Scientist: The target is a PilZ domain-containing protein from Anaeromyxobacter.

Target sequence: MLYGRRGAGGLHSVSVNVEPGQYLAGWRPEAGQLFVPALSDSRVGDRVAVRIGIYGQAIRATLYGKVAMVRRMGRPALPPGVDLALDRASLPAAGFLATAARGEPVSFQERAPRFPCDLPLRVEHGGGAFDTSALNVSDGGCAVRWPGQLPLVGDLVLLRLGRGVFAPAARAVVCWNQPGGAVERTAGLRLVLEGRAGRAWRGVVAGVARAGRRPA

Starting minibinder: MLLVFEFDRELVKFDSANREFFIRVVRSAYRYQNGPDADPEDFVRQMLDLVDHSDPEFIKLYVFL

The predicted pose of the binder on its target:
């Protein structure tokens, strides 16, 4: 389908599979751009979602961006399609796919610094609450000790930045859990950092970072 | 920031190269989120159980940055 289905907010969408060489030839990480051999009937500035896979690979990812350039007429080595200026949030996934396309061992190399700590927190989850502590913090998240039943990935929690009931609170999403064994159970949280909660969290992270000698 | 990767469940279940690739990705994502010294093997086992014993066409892996 040359035309994507328009969703809420005017987003065009398309699914494509490409050969590894096609992906790599179109990937320009320094510019944050990816060539996609589809959507050649679109316009510069159109917002798009591309669900992209690489032939022979099980992995797929959805990448978001805007059309930066349209190639309406192709040639044998350069098919019709678009250059997408990818959203910042999509760049790690696009780079990950490039590593997969090269057949290289994949790893997540871009991460926010994590600072070890023993930061007291309160978690509200599933209608209950408990006091705990963060084992490490970063600009957008933390790993916390989790007594009792581990949360599911995707669960929403309320994270109070301190153990008092009046401590500033931030919403957070559980992004991973570590089932127990000989070691303590933990869960990773990604905070929704808006307004007062965001300012409070940034202050907490800065304080932990100053107390430490260097990030881990 | 949330990244969502999808894996073709049948390829991961029945194709050894894709299965090895899936395991490497899951390990890397786990260590990225928990630290380089975290032991990913229980999580890998859970994800493989989903691949082997569930029905969805795609298995989703969520990575928070």
């Amino acid at each position: 389908m040359l035309y994507g289905r328009r969703g809420a907010g005017g987003l065009h969408s398309v699914s494509v599979n490409v050969e590894p060489g096609q992906y790599l030839a179109g990937w320009r990480p320094e510019a944050g751009q990816l060539f996609v051999p589809a959507l050649s009937d679109s316009r510069v500035g159109d917002r798009v979602a591309v669900r992209i896979g690489i032939y022979g690979q099980a992995i797929r990812a959805t990448l978001y961006g805007k059309v930066a350039m349209v190639r309406r007429m192709g040639r044998p080595a350069l098919p019709p399609g678009v250059d997408l200026a990818l959203d910042r949030a999509s760049l790690p996934a696009a780079g990950f796919l490039a590593t997969a396309a090269r057949g290289e061992p994949v790893s997540f190399q871009e991460r926010a610094p994590r600072f070890p700590c023993d930061l007291p927190l309160r978690v509200e989850h599933g209608g209950g609450a408990f006091d705990t502590s963060a084992l490490n913090v970063s600009d957008g998240g933390c790993a916390v000790r989790w007594p009792g039943q581990l949360p599911l990935v995707g669960d929403l929690v309320l994270l109070r930045l301190g153990r008092g009931v009046f401590a500033p609170a931030a919403r957070a999403v559980v992004c991973w859990n570590q089932p127990g064994g000989a070691v303590e159970r933990t869960a990773g949280l990604r905070l929704v950092l808006e307004g007062r909660a965001g300012r409070a969290w940034r202050g907490v992270v800065a304080g932990v970072a100053r107390a430490g000698r260097r990030p881990a | 920031m949330l990244l969502v990767f999808e894996f073709d469940r049948e390829l991961v279940k029945f194709d050894s190269a894709n299965r090895e690739f899936f395991i490497r990705v899951v390990r890397s994502a786990y260590r990225y989120q928990n630290g380089p010294d975290a032991d990913p093997e229980d999580f890998v086992r859970q994800m493989l159980d989903l691949v082997d014993h569930s029905d969805p066409e795609f298995i989703k892996l969520y990575v928070f940055l």

All structures and binding outcomes here are computed from models rather than measured.

The first trial is F5D+F58Q, in the binder's first and second strands. Neither phenylalanine has known contacts, since the starting design cannot be placed reliably. Is the variant predicted to bind better?

Colleague: No, predicted worse, and its placement is also uncertain. Both mutations trade aromatic rings for polar groups, but no contacts explain the decline.

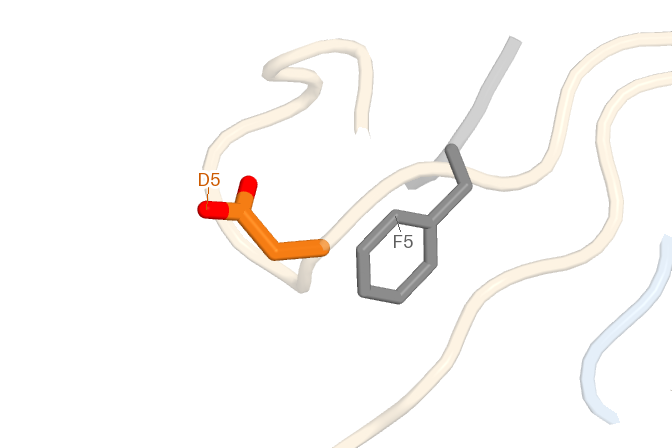
F5D, with the old binder overlaid on the new pose and no target residue near enough to draw; close-ups show old side chains gray, new ones orange and target residues blue. Dashes in these pictures mark polar contacts in a single prediction; only those that persist from model to model count as bonds in the text.

Scientist: M1W+L11F enlarges residues in the first strand and first helix, again without known contacts. Would predicted binding remain the same?

Colleague: No, it would decrease. The binding mode stays unresolved, so the reason is unclear. The starting design remains the incumbent.

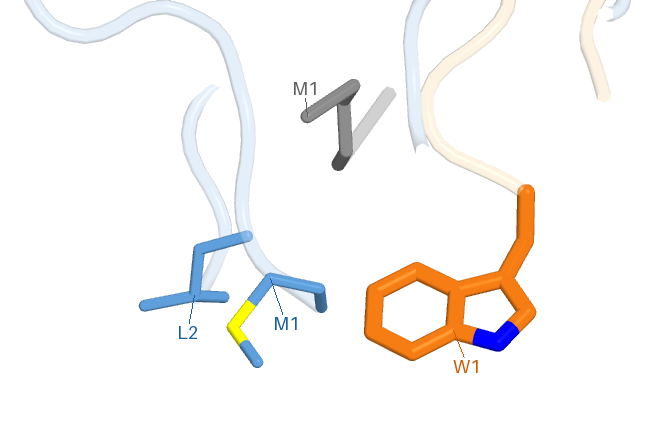
M1W near target M1 and L2, with the old binder overlaid on the new pose.

Scientist: What is your verdict on F5L+N18Q, in the first strand and second helix, where the old contacts are likewise unknown: help, hindrance or neither?

Colleague: A predicted help, and it becomes the incumbent. The binder now docks convincingly. Its L5 rests against target I59, while Q18 lies against Q57 and A58, hydrogen bonding to Q57 and the A58 backbone. Leucine may fit the greasy patch better, and glutamine may reach farther than asparagine, but their contributions cannot be separated.

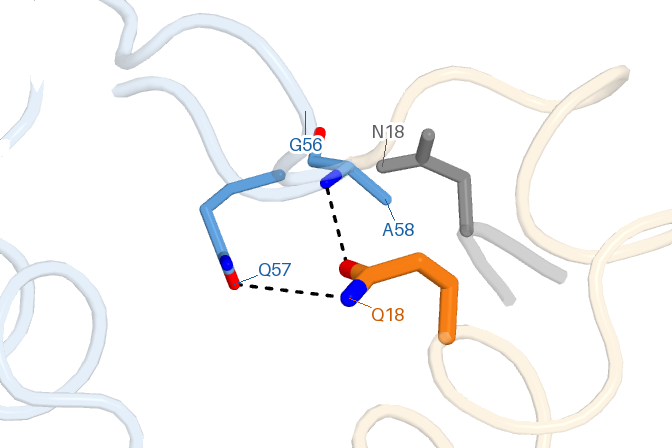
N18Q with target G56, Q57 and A58.

Scientist: R31F+N34D alters the second helix. Binder R31 has no lasting target contact, and N34 leans on target W176. Does this give the target a stronger partner?

Colleague: No, a far weaker one is predicted, with no dependable placement. Removing a positive charge and adding a negative one may be unfavorable near the target's R111 and R114. The incumbent stays.

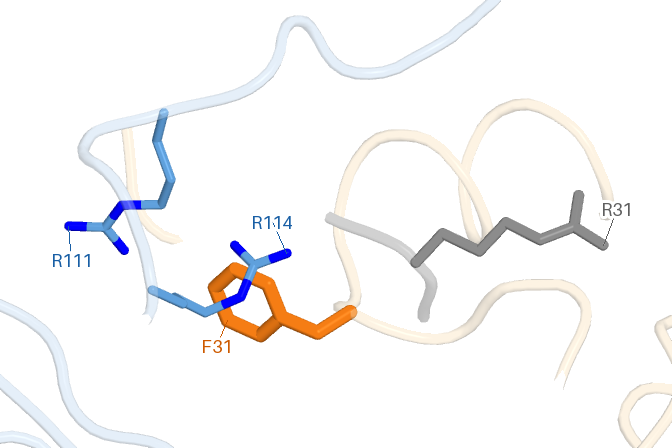
R31F near target R111 and R114, with the variant overlaid on the earlier pose.

Scientist: N34H+Y62F changes that same neighbor of target W176, plus a second-strand tyrosine touching target V153. Stronger or weaker candidate?

Colleague: Stronger, the predictions suggest, so both carry forward. H34 keeps the W176 contact, and its ring may suit tryptophan well, while F62 has no persistent target contact. Binder Q33 gains a hydrogen bond to the target's C175 backbone, although binder Y32 loses its bond to R111 and Q46 leaves P179. Either mutation could be responsible.

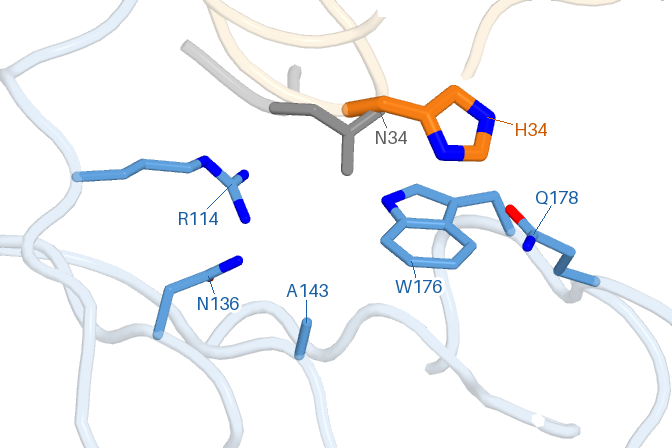
N34H with target R114, N136, A143, W176 and Q178.

Scientist: Now Q33M+G35D. Binder Q33 bonds to the target's C175 backbone, lies against W176 and bonds to it through its own backbone. G35, in the following loop, grazes target R114. Is this predicted to bind better?

Colleague: No, predicted far worse, and the docking becomes uncertain. Methionine lacks glutamine's hydrogen-bonding amide, and the loop may need glycine's flexibility. Neither is kept.

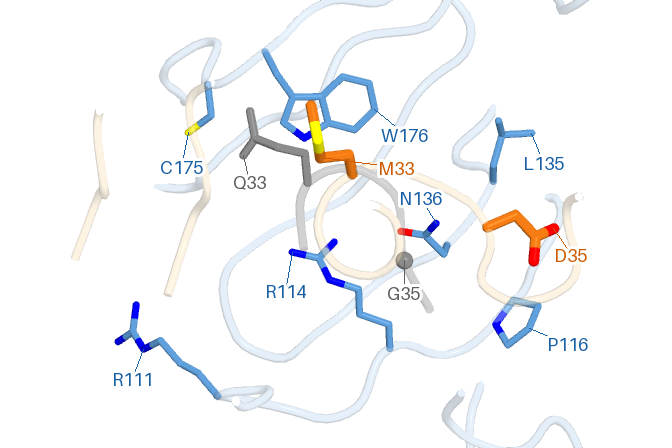
Q33M and G35D with target R111, R114, P116, L135, N136, C175 and W176.

Scientist: Consider L5I+L65A. Binder L5 touches target I59. The terminal L65 sits against target P92 and F108, with a backbone hydrogen bond to R190. Would predicted binding hold steady?

Colleague: No, it would fall sharply, so the incumbent stands. I5 contacts I59 and F96, but A65 only brushes R111. Binder S28 and Q33 lose their bonds to the target backbone, and F64 leaves V173. Lost hydrophobic bulk at position 65 is a plausible cause, though isoleucine may contribute.

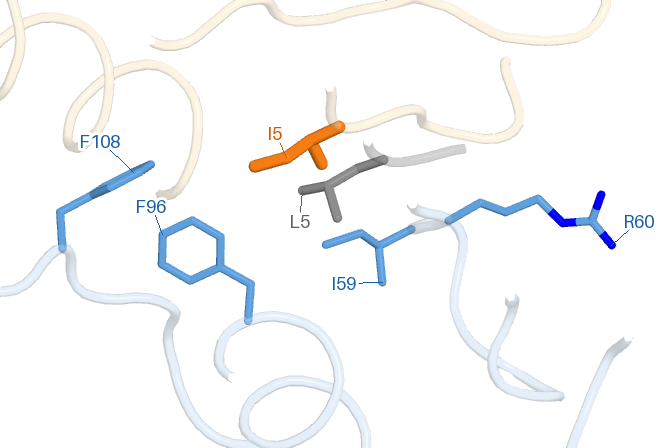
L5I with target I59, R60, F96 and F108.

Scientist: Your verdict on S16P+V25L, both in the second helix? Binder S16 makes no regular target contact, and V25 touches target V106.

Colleague: A predicted help, giving a new incumbent. L25 reaches F108 as well as V106, perhaps filling that hydrophobic patch more fully. P16 remains off the interface, though it could steady the helix's start. Binder E6 gains a hydrogen bond to target T62, and Y32 regains its bond to R111.

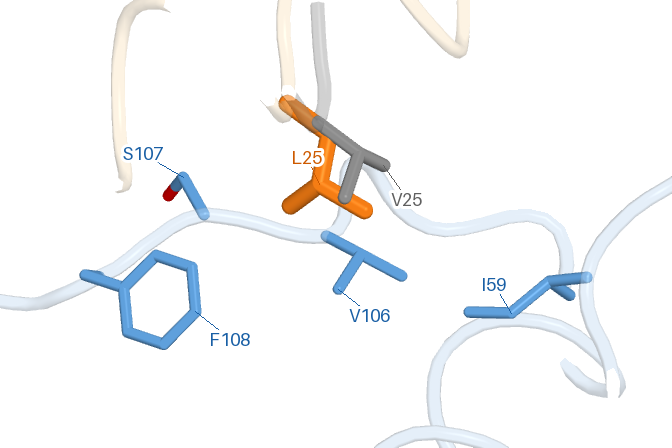
V25L with target I59, V106, S107 and F108.

Scientist: In F21L+F58Y, the binder's helical F21 contacts target I59 and V106, while F58 lies against target R51 and R60. Is this a stronger partner?

Colleague: Yes, a stronger one is predicted, and it takes over as incumbent. L21 touches P105 instead, and Y58 stays against both arginines, whose polar surroundings may suit its hydroxyl. Binder L5 and S28 gain contact with target F108, and Q18 bonds to the G56 backbone, while F7 leaves A58 and L65 leaves F108. The smaller residue at 21 may let its neighbors settle differently.

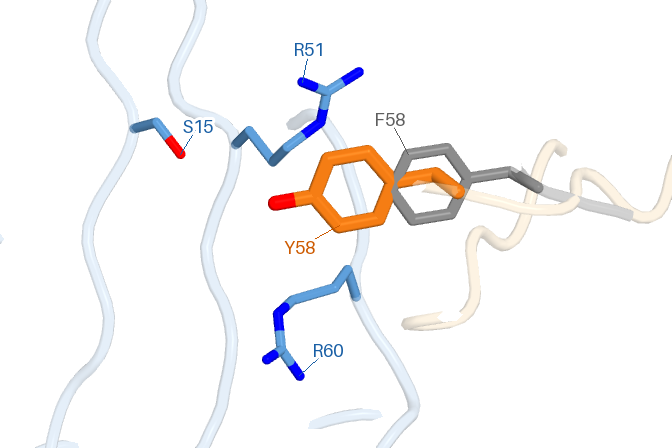
F58Y with target S15, R51 and R60.

Scientist: Take E6Q+L65I. Binder E6 forms a salt bridge with target R51, lies against R60 with backbone pairing, and hydrogen bonds to T62. L65 touches target P92, and its backbone now bonds to R111. Stronger or weaker?

Colleague: Neither; it seems equivalent in the predictions, so the incumbent stays. Q6 keeps the R60 and T62 contacts without the salt bridge. I65 keeps P92 without the R111 bond. Both lost interactions look dispensable, unless the mutations offset each other.

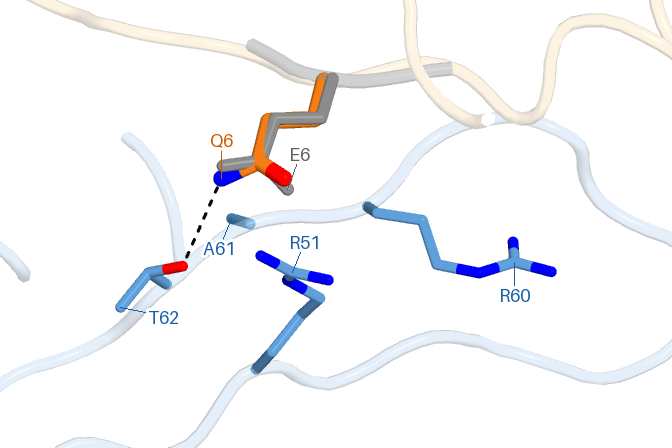
E6Q with target R51, R60, A61 and T62.

Scientist: What about Q18E+L65P? Binder Q18 lies against target Q57 and A58 and bonds to the G56 and A58 backbones, while L65 contacts P92 and R111. Is it predicted to bind better?

Colleague: No, predicted far worse, and it is dropped. E18 retains the Q57 and A58 contacts but loses G56, possibly because glutamate's side chain cannot donate a hydrogen bond. P65 has no stable target contact and may distort the strand, as neighboring F64 leaves target V153 and V173. Binder Q33 also loses its backbone bond to W176, though L11 picks up Q57.

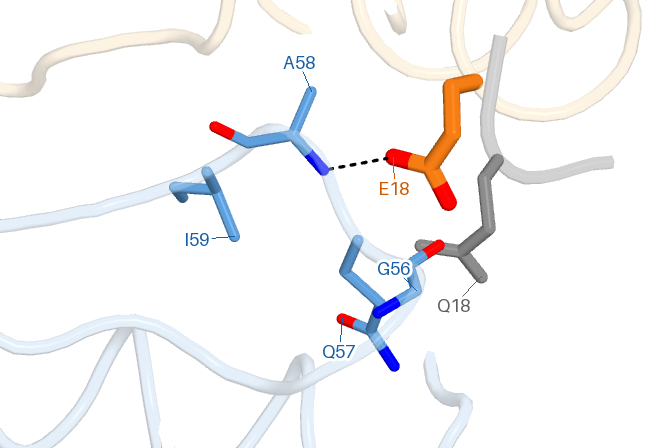
Q18E with target G56, Q57, A58 and I59.

Scientist: With L11N+P36N, binder L11 starts against target A58, and the loop's P36 against target E110 and A216. Would predicted binding be unchanged?

Colleague: No, it would drop greatly, leaving no trustworthy pose. Asparagine may replace these nonpolar surfaces poorly, and losing proline could loosen the loop. The incumbent remains.

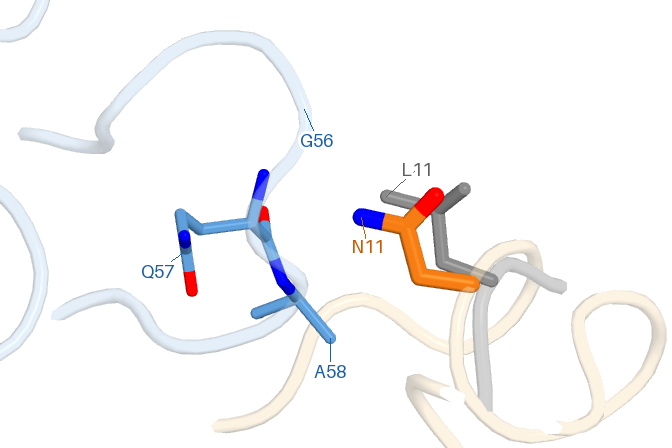
L11N near target G56, Q57 and A58, with the variant overlaid on the earlier pose.

Scientist: How do you judge L25F+D37A? Binder L25 contacts target V106 and F108, and the loop's D37 just skims target A216.

Colleague: A predicted hindrance, so neither is kept. F25 touches the same pair, and A37 has no sustained contact. Binder L5 and S28 lose their packing against F108 and E6 loses T62, although F7 regains A58 and L65 regains F108. The ring may crowd the patch, but D37A could also matter.

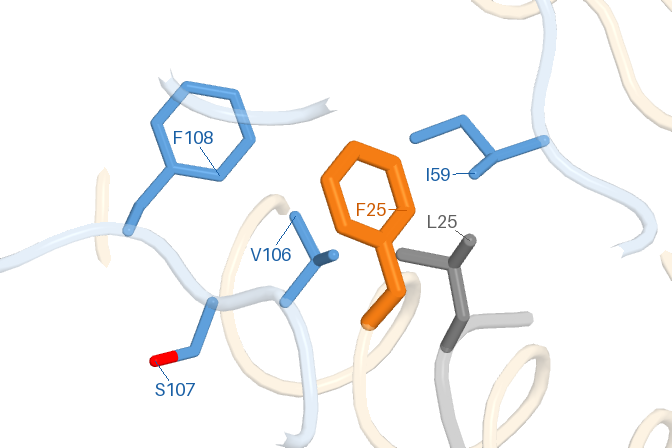
L25F with target I59, V106, S107 and F108.

Scientist: E6R+D8P changes the first strand. Binder E6 contacts target R51, R60 and T62. D8 lies against target A58, pairs with its backbone and forms a salt bridge with R60. Is this a stronger partner?

Colleague: No, a far weaker one is predicted, with no clear binding mode. Arginine would face positive charges, and proline removes both a carboxylate and a backbone hydrogen-bond donor. The incumbent holds.

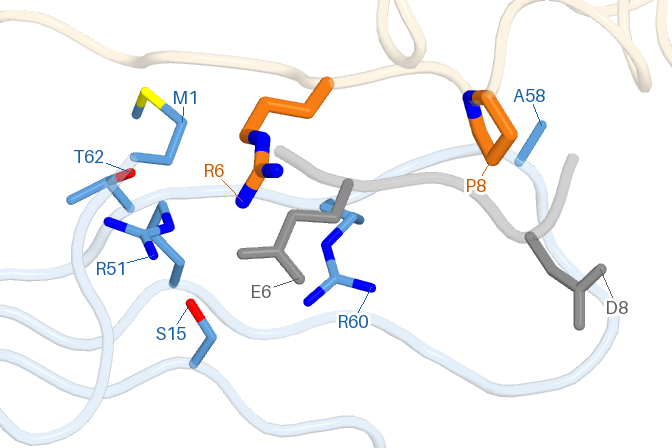
E6R and D8P with target M1, S15, R51, A58, R60 and T62.

Scientist: In L3T+D8E, binder L3 nestles against target A93, F96 and F108, while D8 engages A58 and R60. Stronger or weaker candidate?

Colleague: Much weaker, by prediction, and it cannot be docked with confidence. Threonine may be too small and polar for that patch. Glutamate preserves the charge, though its extra length could also hurt.

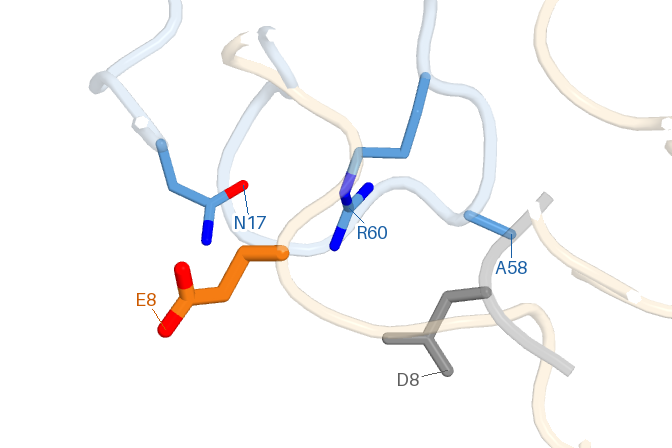
D8E near target N17, A58 and R60, with the variant overlaid on the earlier pose.

Scientist: Which design is best overall?

Colleague: The incumbent carrying F5L+S16P+N18Q+F21L+V25L+N34H+F58Y+Y62F. It is predicted to bind far better than the start, with a confidently modelled interface.

Final sequence: MLLVLEFDRELVKFDPAQRELFIRLVRSAYRYQHGPDADPEDFVRQMLDLVDHSDPEYIKLFVFL

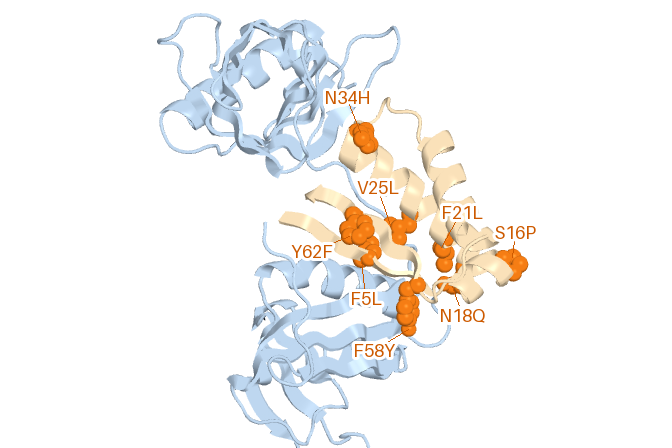
The final complex, with the target pale blue, the binder pale orange and side chains differing from the start as orange spheres.

Scientist: What does this target want from a binder?

Colleague: The predictions favor a hydrophobic cluster around target F108 and nearby I59, F96 and V106, supplied by binder leucines 3, 5 and 25, with A29, Y32 and V63 also against F108. The binder's first strand pairs with the target backbone at A58 and R60, using aspartate at 8 and glutamate or glutamine at 6, while Y58 lies against the target's arginines.

They also favor binder glutamines at 18 and 33 for bonding to the target backbone, histidine at 34 against W176, nonpolar L11 and P36, F64 against V153 and V173, and leucine or isoleucine at 65 against P92.

Since mutations came in pairs, the warnings are inferences: avoid positive charge at 6, proline at 8 or 65, alanine at 65, small polar residues at 3 or 11, acids at 18, 34 or 35, and an aromatic ring at 25.